Fitting a nanobody to the phosphohistidine phosphatase SixA

A phenylalanine sits on a surface loop of SixA, the phosphohistidine phosphatase from Tissierellia, with a leucine and an arginine next in line. Beside this loop lies a helical patch of proline, phenylalanine and leucine, and beyond that a cluster of charged side chains. This is the site the nanobody covers.

The target sequence, which may be one domain of the protein: MSKYLILYRHGMAEDKEKSTDDDLRSLSLRGKKLLKKSVSGFKTMLGNHKNIKIYSSPKLRARETADMLSEELDLEDPIYLDFLGTGGSVRLLRDLVTDIEPETAAIIVGQQPFLSLWSQELSGTFLRFKKGTAACFKLPDEGGEAKAELTWYLQTREFVKIDEK

The starting nanobody, 121 residues long: QVQLVESGGGLVQAGGSLRLSCAASGRISSDDEMGWFRQAPGKEREFVAVVYGSGSDTDYAHSVKGRFTISRDNAKNTVYLQMNSLKPEDTAVYYCAVFVIISPLLYNLYWGQGTQVTVSS

Modelled complex:
């Protein structure tokens, strides 16, 4: 059965001048508000799966994004993985993808440039990720050189509009 | 359609400094994103630093934060990497990269040929 990977760029963060350590730069107030407005549209695009898991870069802006998503989607707490924030290892990404169980949607919350590089590695398409952007890939049934299929790619404004009445 | 020419690599003692340059030519705009990656023998190419847009928005790998500074000169389409307090583990081939915006959704990725940096103890 199908497995999905969603690459999700963290929401809008505070300016770098507000923190001496970039890894501790948090979401801005506007970023939190926009992200929260977008969650219902993201849920619609995510759809139903037997399992939904969130993995996150340990950078604060990614953690806050992942925490908000897990809370709003009523999911278990995110799993924080160092390589998502510090090296973007393609090998470790492939190991993670291999371990995704059938009928699972895995959400990876991270930052640039790794998300774009991973989208190229997974699907051969070099996607741009604005803050709050997500891309969903259907993973191939078997390993080897088969590429993941990009099924959707949306920015925050599109997620907000999906549930607008 | 983009060519990248790196310079400034070489041999340096631990604790020393080097400044890398990468001149981009061809179809490039000030909105395109420029960065540096490196690859040590037997290892994956790894991210070092990136500068977004006009130059004030930057990111760095943990291993180089505080020691390396990326900057760009949009008039010359050139990105720089100032490397201070160099360590033997910084020894690698350094590659310039440009993420050329081709649409709201897509980049094209261009790599330089690489420049060797060797840090001796």
């Amino acid at each position: 059965m199908s497995k999905y990977l969603i690459l999700y760029r963290h929401g809008m963060a505070e300016d770098k001048e507000k923190s001496t350590d970039d890894d501790l730069r948090s979401l801005s107030l506007r970023g939190k508000k926009l992200l929260k407005k977008s969650v219902s549209g993201f849920k619609t695009m995510l759809g139903n799966h037997k399992n939904i898991k969130i993995y996150s870069s340990p950078k604060l802006r990614a953690r806050e994004t992942a925490d908000m998503l897990s809370e709003e989607l009523d999911l278990e707490d995110p799993i924080y993985l160092d390589f998502l924030g510090t090296g973007g290892s393609v090998r470790l990404l492939r190991d993670l993808v291999t371990d995704i169980e059938p009928e699972t949607a895995a959400i990876i919350v991270g930052q640039q440039p790794f998300l774009s590089l991973w989208s190229q590695e997974l699907s051969g398409t070099f996607l741009r990720f604005k803050k709050g952007t997500a891309a969903c890939f259907k993973l191939p049934d078997e390993g080897g050189e088969a590429k993941a299929e990009l099924t959707w790619y949306l920015q925050t404004r599109e997620f907000v509009k999906i549930d607008e009445k | 359609q983009v060519q990248l020419v790196e310079s400034g690599g070489g041999l340096v003692q631990a604790g020393g400094s080097l400044r890398l340059s990468c001149a981009a030519s061809g179809r490039i705009s000030s909105d395109d994103e420029m960065g540096w990656f490196r690859q040590a023998p037997g290892k994956e190419r790894e991210f070092v630093a990136v500068v977004y847009g006009s130059g004030s928005d930057t990111d760095y790998a943990h291993s180089v934060k505080g020691r390396f500074t990326i900057s760009r000169d949009n008039a010359k389409n050139t990105v720089y990497l100032q490397m201070n307090s160099l360590k033997p583990e910084d020894t690698a081939v350094y590659y310039c990269a440009v993420f050329v915006i081709i649409s709201p959704l897509l980049y094209n990725l261009y790599w330089g040929q690489g420049t060797q940096v060797t840090v001796s103890s």

Residues are numbered sequentially along each chain, not by an antibody scheme. Every structure and every effect on binding described here comes from computation rather than experiment. Each mutant is built from the working design, the best nanobody so far, and is compared with it.

The first mutant changes Asn108 to Phe in CDR3, where the asparagine only grazes the target's Phe126. Predicted binding is weaker, and Asn108 stays. The new ring makes no more contact with Phe126 than the amide did, so it probably adds greasy bulk without finding a partner.

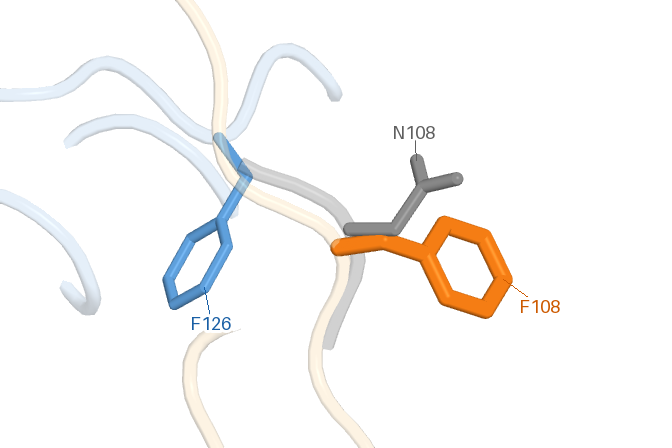
Asn108 to Phe beside the target's Phe126, with the old side chain in gray, the new one in orange and target residues in blue. In every panel, a dashed line is a polar contact in that particular model; the description keeps to bonds found in a majority of the models.

Also in CDR3, Leu105 changes to Ala. The leucine rests against the target's Tyr153, while its main chain hydrogen-bonds to that of the target's Arg128. The result is a predicted gain, and Ala105 enters the working design. Both contacts survive, which suggests that the backbone pairing is what counts here and that a small side chain accommodates it more easily.

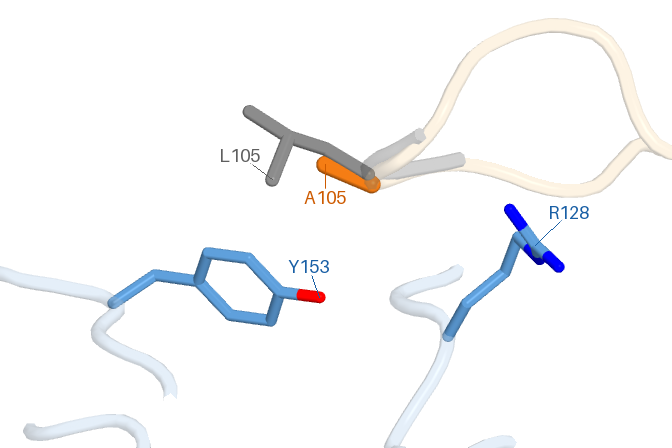
Leu105 to Ala, with the target's Arg128 and Tyr153.

Ala105 to Ser then adds a hydroxyl to the residue lying against the target's Arg128 and Tyr153. Predicted binding is about the same, so alanine remains. Serine keeps the same contacts and its hydroxyl finds no new hydrogen bond across the interface. Small size seems to matter more than polarity.

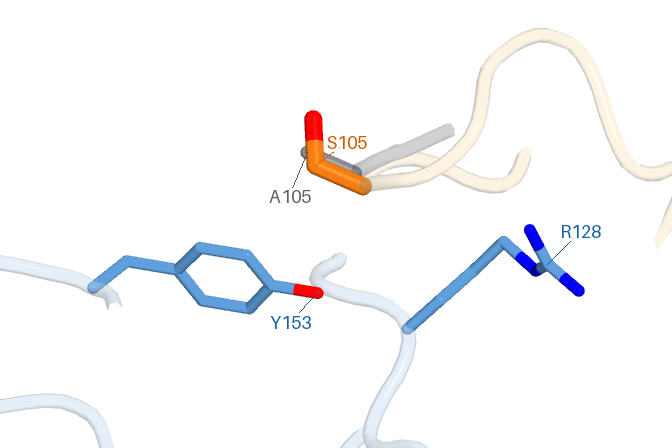
Ala105 to Ser, with the target's Arg128 and Tyr153.

Next comes Tyr107 to Phe. This CDR3 tyrosine lies across the target's Ser116, Phe126, Leu127 and Arg128, and pairs backbone to backbone with Phe126. Predicted binding is stronger, and the change is carried forward. Phenylalanine keeps all of this except the contact with Leu127. Elsewhere, the nanobody's Glu33 gains a hydrogen bond and packing with the target's Gln112, and its Val50 meets the target's Pro113. Shedding a hydroxyl that had no hydrogen bond to the target may let this version of the nanobody settle closer.

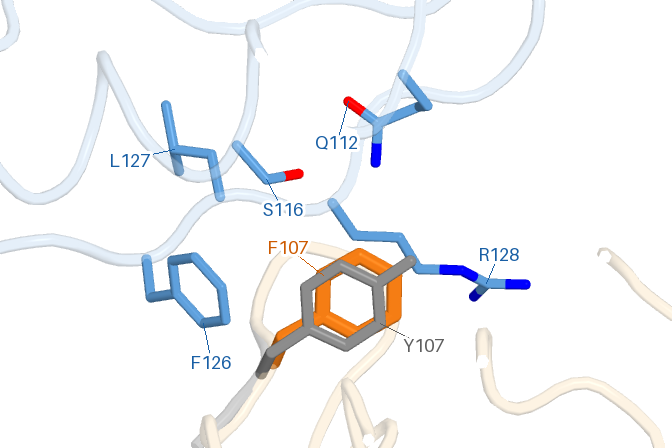
Tyr107 to Phe among the target's Gln112, Ser116, Phe126, Leu127 and Arg128.

In CDR2, Asp57 to Asn removes a charge that forms salt bridges with the target's Arg25 and Lys131. The prediction hardly moves, and Asp57 is retained. Asparagine has no lasting contact with the target, and a separate bridge from the nanobody's Glu44 to the target's Arg91 also disappears. These ion pairs may be worth little because water competes well for charges near the surface.

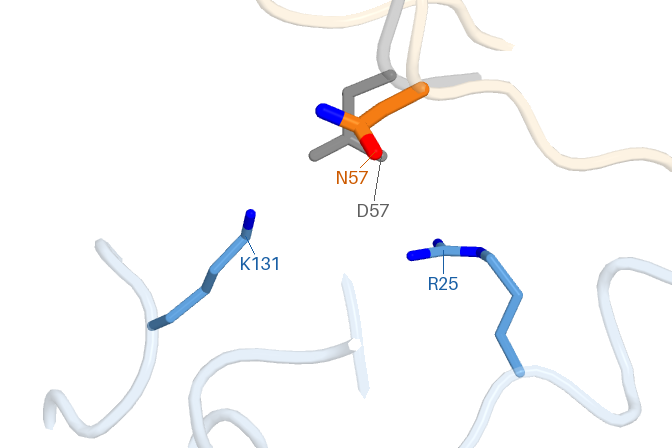
Asp57 to Asn, with the target's Arg25 and Lys131.

The next mutant combines Asp59 to Glu in CDR2 with Phe99 to Tyr in CDR3. Asp59 forms salt bridges with the target's Lys59 and Arg61 but also sits near its like-charged Asp22 and Asp23. Phe99 nestles against the target's Pro113, Ser116, Leu117 and Phe126. Together the changes give a predicted loss, and neither is kept. Glu59 holds the bridges and remains near Asp22, while Tyr99 holds the packing and adds a hydrogen bond to the Pro113 backbone. The nanobody's Glu44 again loses the target's Arg91. Burying a hydroxyl in a greasy patch could cost more than its bond repays, but either change might be responsible.

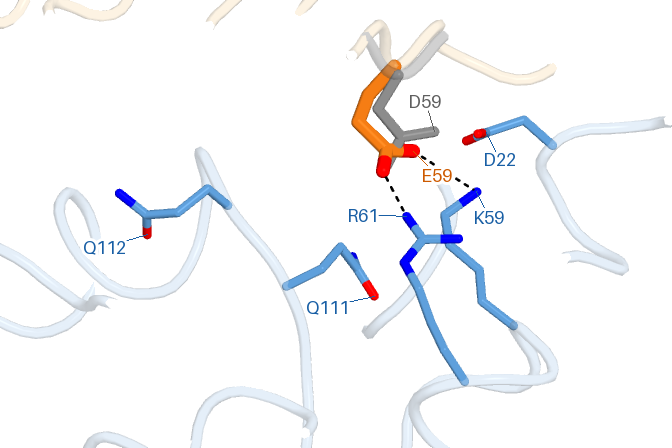
Asp59 to Glu, with the target's Asp22, Lys59, Arg61, Gln111 and Gln112.

Ile101 to Leu rearranges a CDR3 side chain that leans on the target's Arg128. Predicted binding is weaker, so isoleucine stays. Leucine still reaches Arg128, but the nanobody's Glu33 and Val50 lose their packing on the target's Gln112 and Pro113. Isoleucine branches closer to the backbone, and that shape may help hold the loop in a way that seats the rest of the interface.

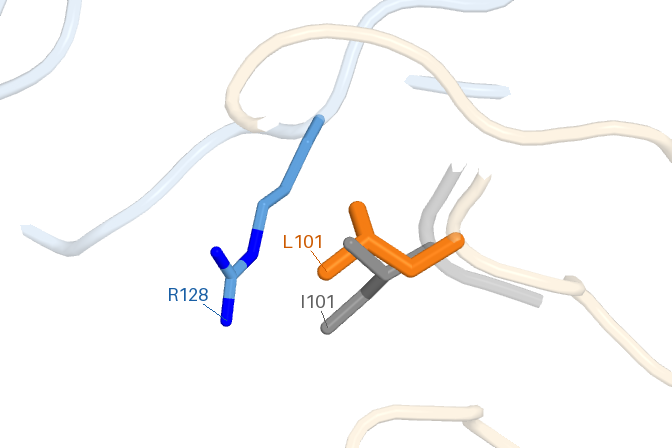
Ile101 to Leu against the target's Arg128.

Back in CDR2, Ser56 changes to Arg. The serine just brushes the target's Lys16. There is no appreciable change in predicted binding, and the working design keeps serine. Arginine only skims the target's Lys16 and Glu17 and forms no salt bridge, as might be expected at the rim of an interface.

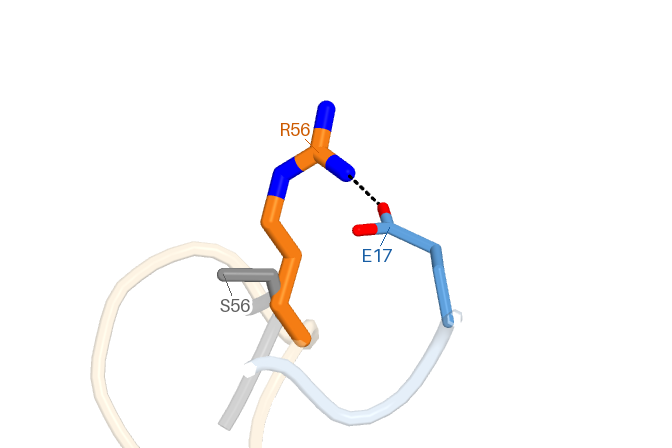
Ser56 to Arg near the target's Glu17.

Ile101 to Asp puts a negative charge where the isoleucine packs against the target's positively charged Arg128. The predicted loss is large, and the change is dropped. No reliable bound structure emerges, so there are no new contacts to inspect. Taken with the leucine result, this suggests that the position needs a particular nonpolar shape, which an opposite charge cannot replace.

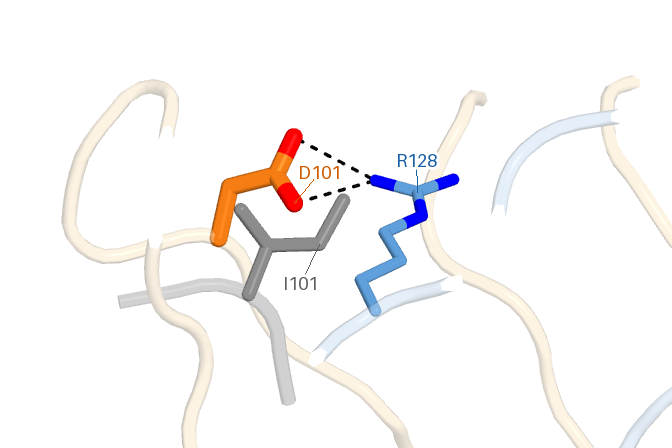
Ile101 to Asp, with the target's Arg128.

Two CDR2 changes come together next, Val50 to Trp and Tyr52 to Phe. Val50 touches the target's Pro113, while Tyr52 packs against its Gln112 and hydrogen-bonds to that residue's backbone. Predicted binding is stronger, and both changes join the working design. Trp50 spans Gln112 and Pro113, and Phe52 keeps its packing but gives up the hydrogen bond. A broad indole ring is well suited to covering a proline and a glutamine, which may explain the gain, though this mutant cannot divide the credit.

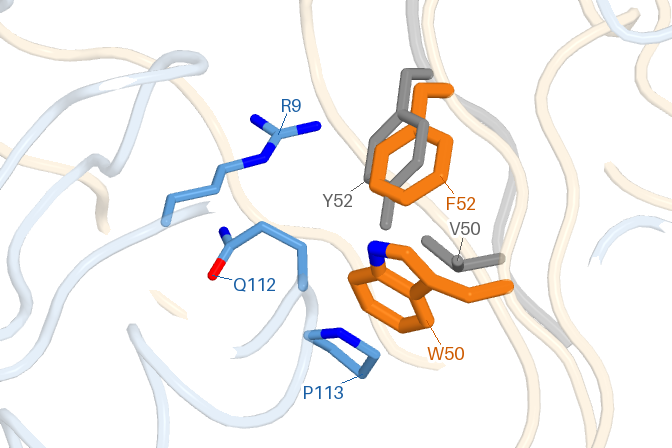
Val50 to Trp and Tyr52 to Phe, with the target's Arg9, Gln112 and Pro113.

Asp59 to Ser follows. In the current model the aspartate bridges to the target's Lys59 while lying close to its Asp22 and Asp23. Predicted binding holds level, and Asp59 remains. Serine makes only glancing contact with the target's Asp22, Lys59 and Arg61. Attraction and repulsion vanish together, and they may roughly have been cancelling.

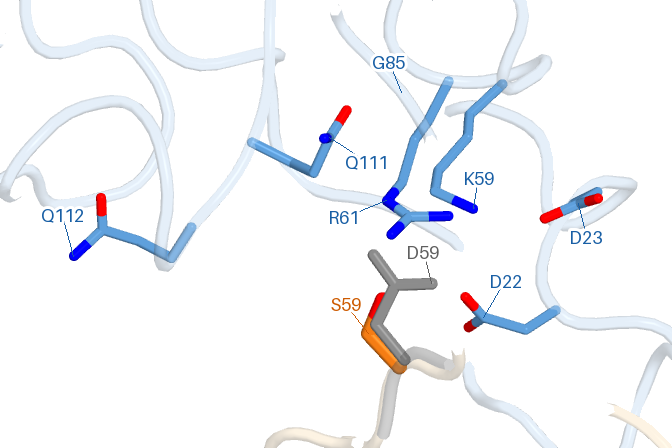
Asp59 to Ser, with the target's Asp22, Asp23, Lys59, Arg61, Gly85, Gln111 and Gln112.

Another CDR2 mutant pairs Trp50 to Val with Thr58 to Lys. The tryptophan covers the target's Gln112 and Pro113, and the threonine hydrogen-bonds to its Lys16. This is a predicted loss, and the working design stands. Valine reaches only Pro113, while Lys58 loses the hydrogen bond and scarcely meets the target's Asp22. Reduced coverage fits the earlier result with tryptophan, but placing a positive charge near Lys16 could also be to blame.

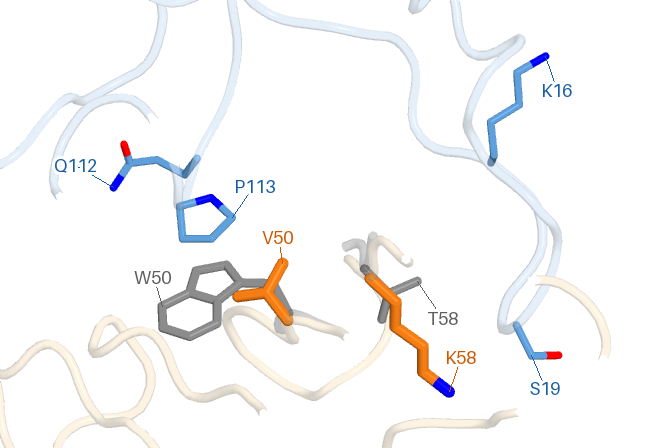
Trp50 to Val and Thr58 to Lys, with the target's Lys16, Ser19, Gln112 and Pro113.

Trp50 to Leu and Phe107 to Thr replace two aromatic rings at once, the first lying on the target's Gln112 and Pro113, the second on its Phe126 and Arg128. Predicted binding is much weaker, and both changes are discarded. Leu50 still touches both of its partners. Thr107 keeps the backbone pairing and the Arg128 contact but no longer packs on Phe126, and the nanobody's Leu106 comes away from the target's Leu127. The missing contacts point toward position 107, although the smaller residue at 50 may contribute.

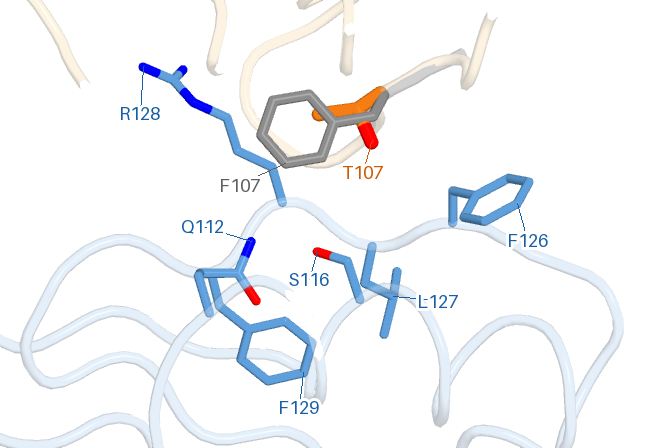
Phe107 to Thr among the target's Gln112, Ser116, Phe126, Leu127, Arg128 and Phe129.

Thr58 to Asn is tested alone, replacing the residue that hydrogen-bonds to the target's Lys16. Predicted binding is essentially unchanged, so threonine stays. Asparagine keeps the bond and adds some packing on the lysine. Either neutral polar side chain appears able to do this job.

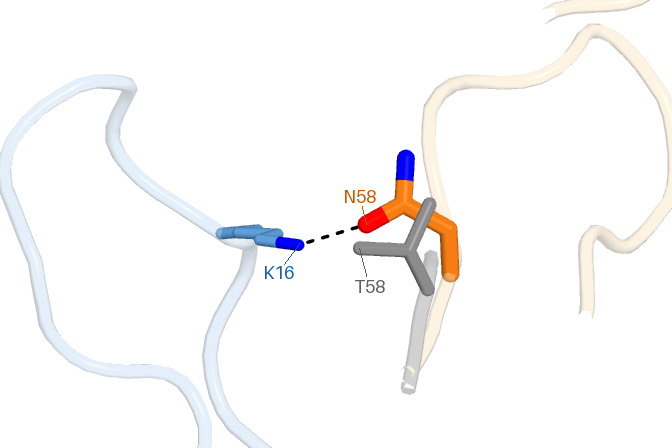
Thr58 to Asn beside the target's Lys16.

In CDR3, Leu109 to Asn makes a polar residue of one that packs on the target's Phe126. The mutant shows neither a predicted gain nor a loss, and Leu109 is kept. Asparagine, which is similar in size, still lies against the ring. This side of Phe126 may be open enough to water that a hydrophobic partner is optional.

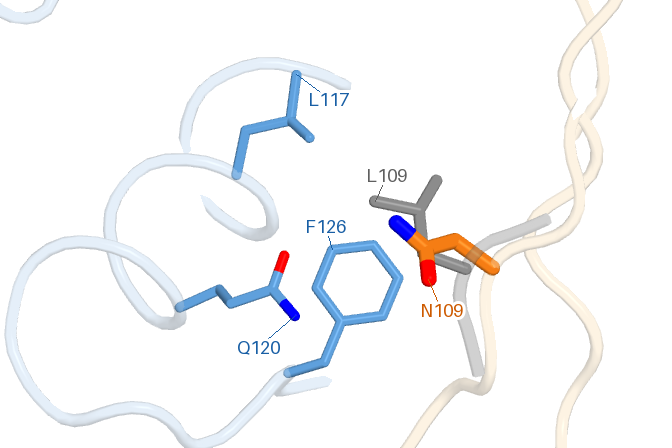
Leu109 to Asn, with the target's Leu117, Gln120 and Phe126.

Phe52 to Met is combined with Phe107 to Tyr. Phe52 rests on the target's Gln112, and Phe107 on its Phe126 and Arg128, with the backbone bond to Phe126. Predicted binding is about equal, and neither change is adopted. Both new residues reproduce the old contacts. The earlier advantage of phenylalanine over tyrosine may depend on the surrounding sequence, or Met52 may be offsetting a cost; the contacts do not say which.

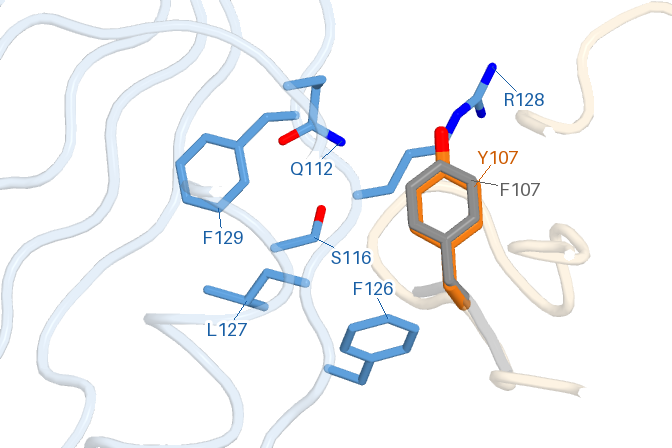
Phe107 to Tyr among the target's Gln112, Ser116, Phe126, Leu127, Arg128 and Phe129.

The best design overall therefore carries Val50 to Trp, Tyr52 to Phe, Leu105 to Ala and Tyr107 to Phe. Its predicted binding is far stronger than that of the starting nanobody, and its interface is modelled with confidence.

The final sequence: QVQLVESGGGLVQAGGSLRLSCAASGRISSDDEMGWFRQAPGKEREFVAWVFGSGSDTDYAHSVKGRFTISRDNAKNTVYLQMNSLKPEDTAVYYCAVFVIISPALFNLYWGQGTQVTVSS

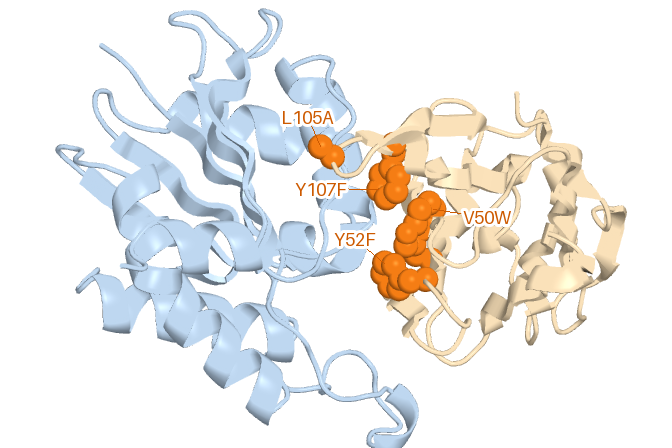
The final complex, with the target in pale blue, the nanobody in pale orange and the side chains that differ from the start as orange spheres.

The predictions favor a binder that pairs its backbone with the target's loop from Phe126 to Arg128, here through nanobody positions 105 and 107. They prefer a small residue at 105, isoleucine at 101 against Arg128, and an aromatic ring at 107, with phenylalanine the best-supported choice. On the neighboring patch, they favor Trp50 with a nonpolar residue at 52 over the target's Gln112 and Pro113. The nanobody's Phe99 connects the two regions, and its framework Phe37 and Phe47, never varied here, cover the target's Leu117, Pro113 and Phe114.

The edges are more forgiving. Nanobody positions 56, 57, 59 and 109 each accept a quite different side chain with little predicted effect, and 58 takes either threonine or asparagine. What the predictions discourage is leucine or especially aspartate at 101, phenylalanine at 108, and shrinking the rings at 50 and 107 together. Overall, they favor close-fitting nonpolar surfaces and backbone hydrogen bonds on this target over salt bridges at the rim.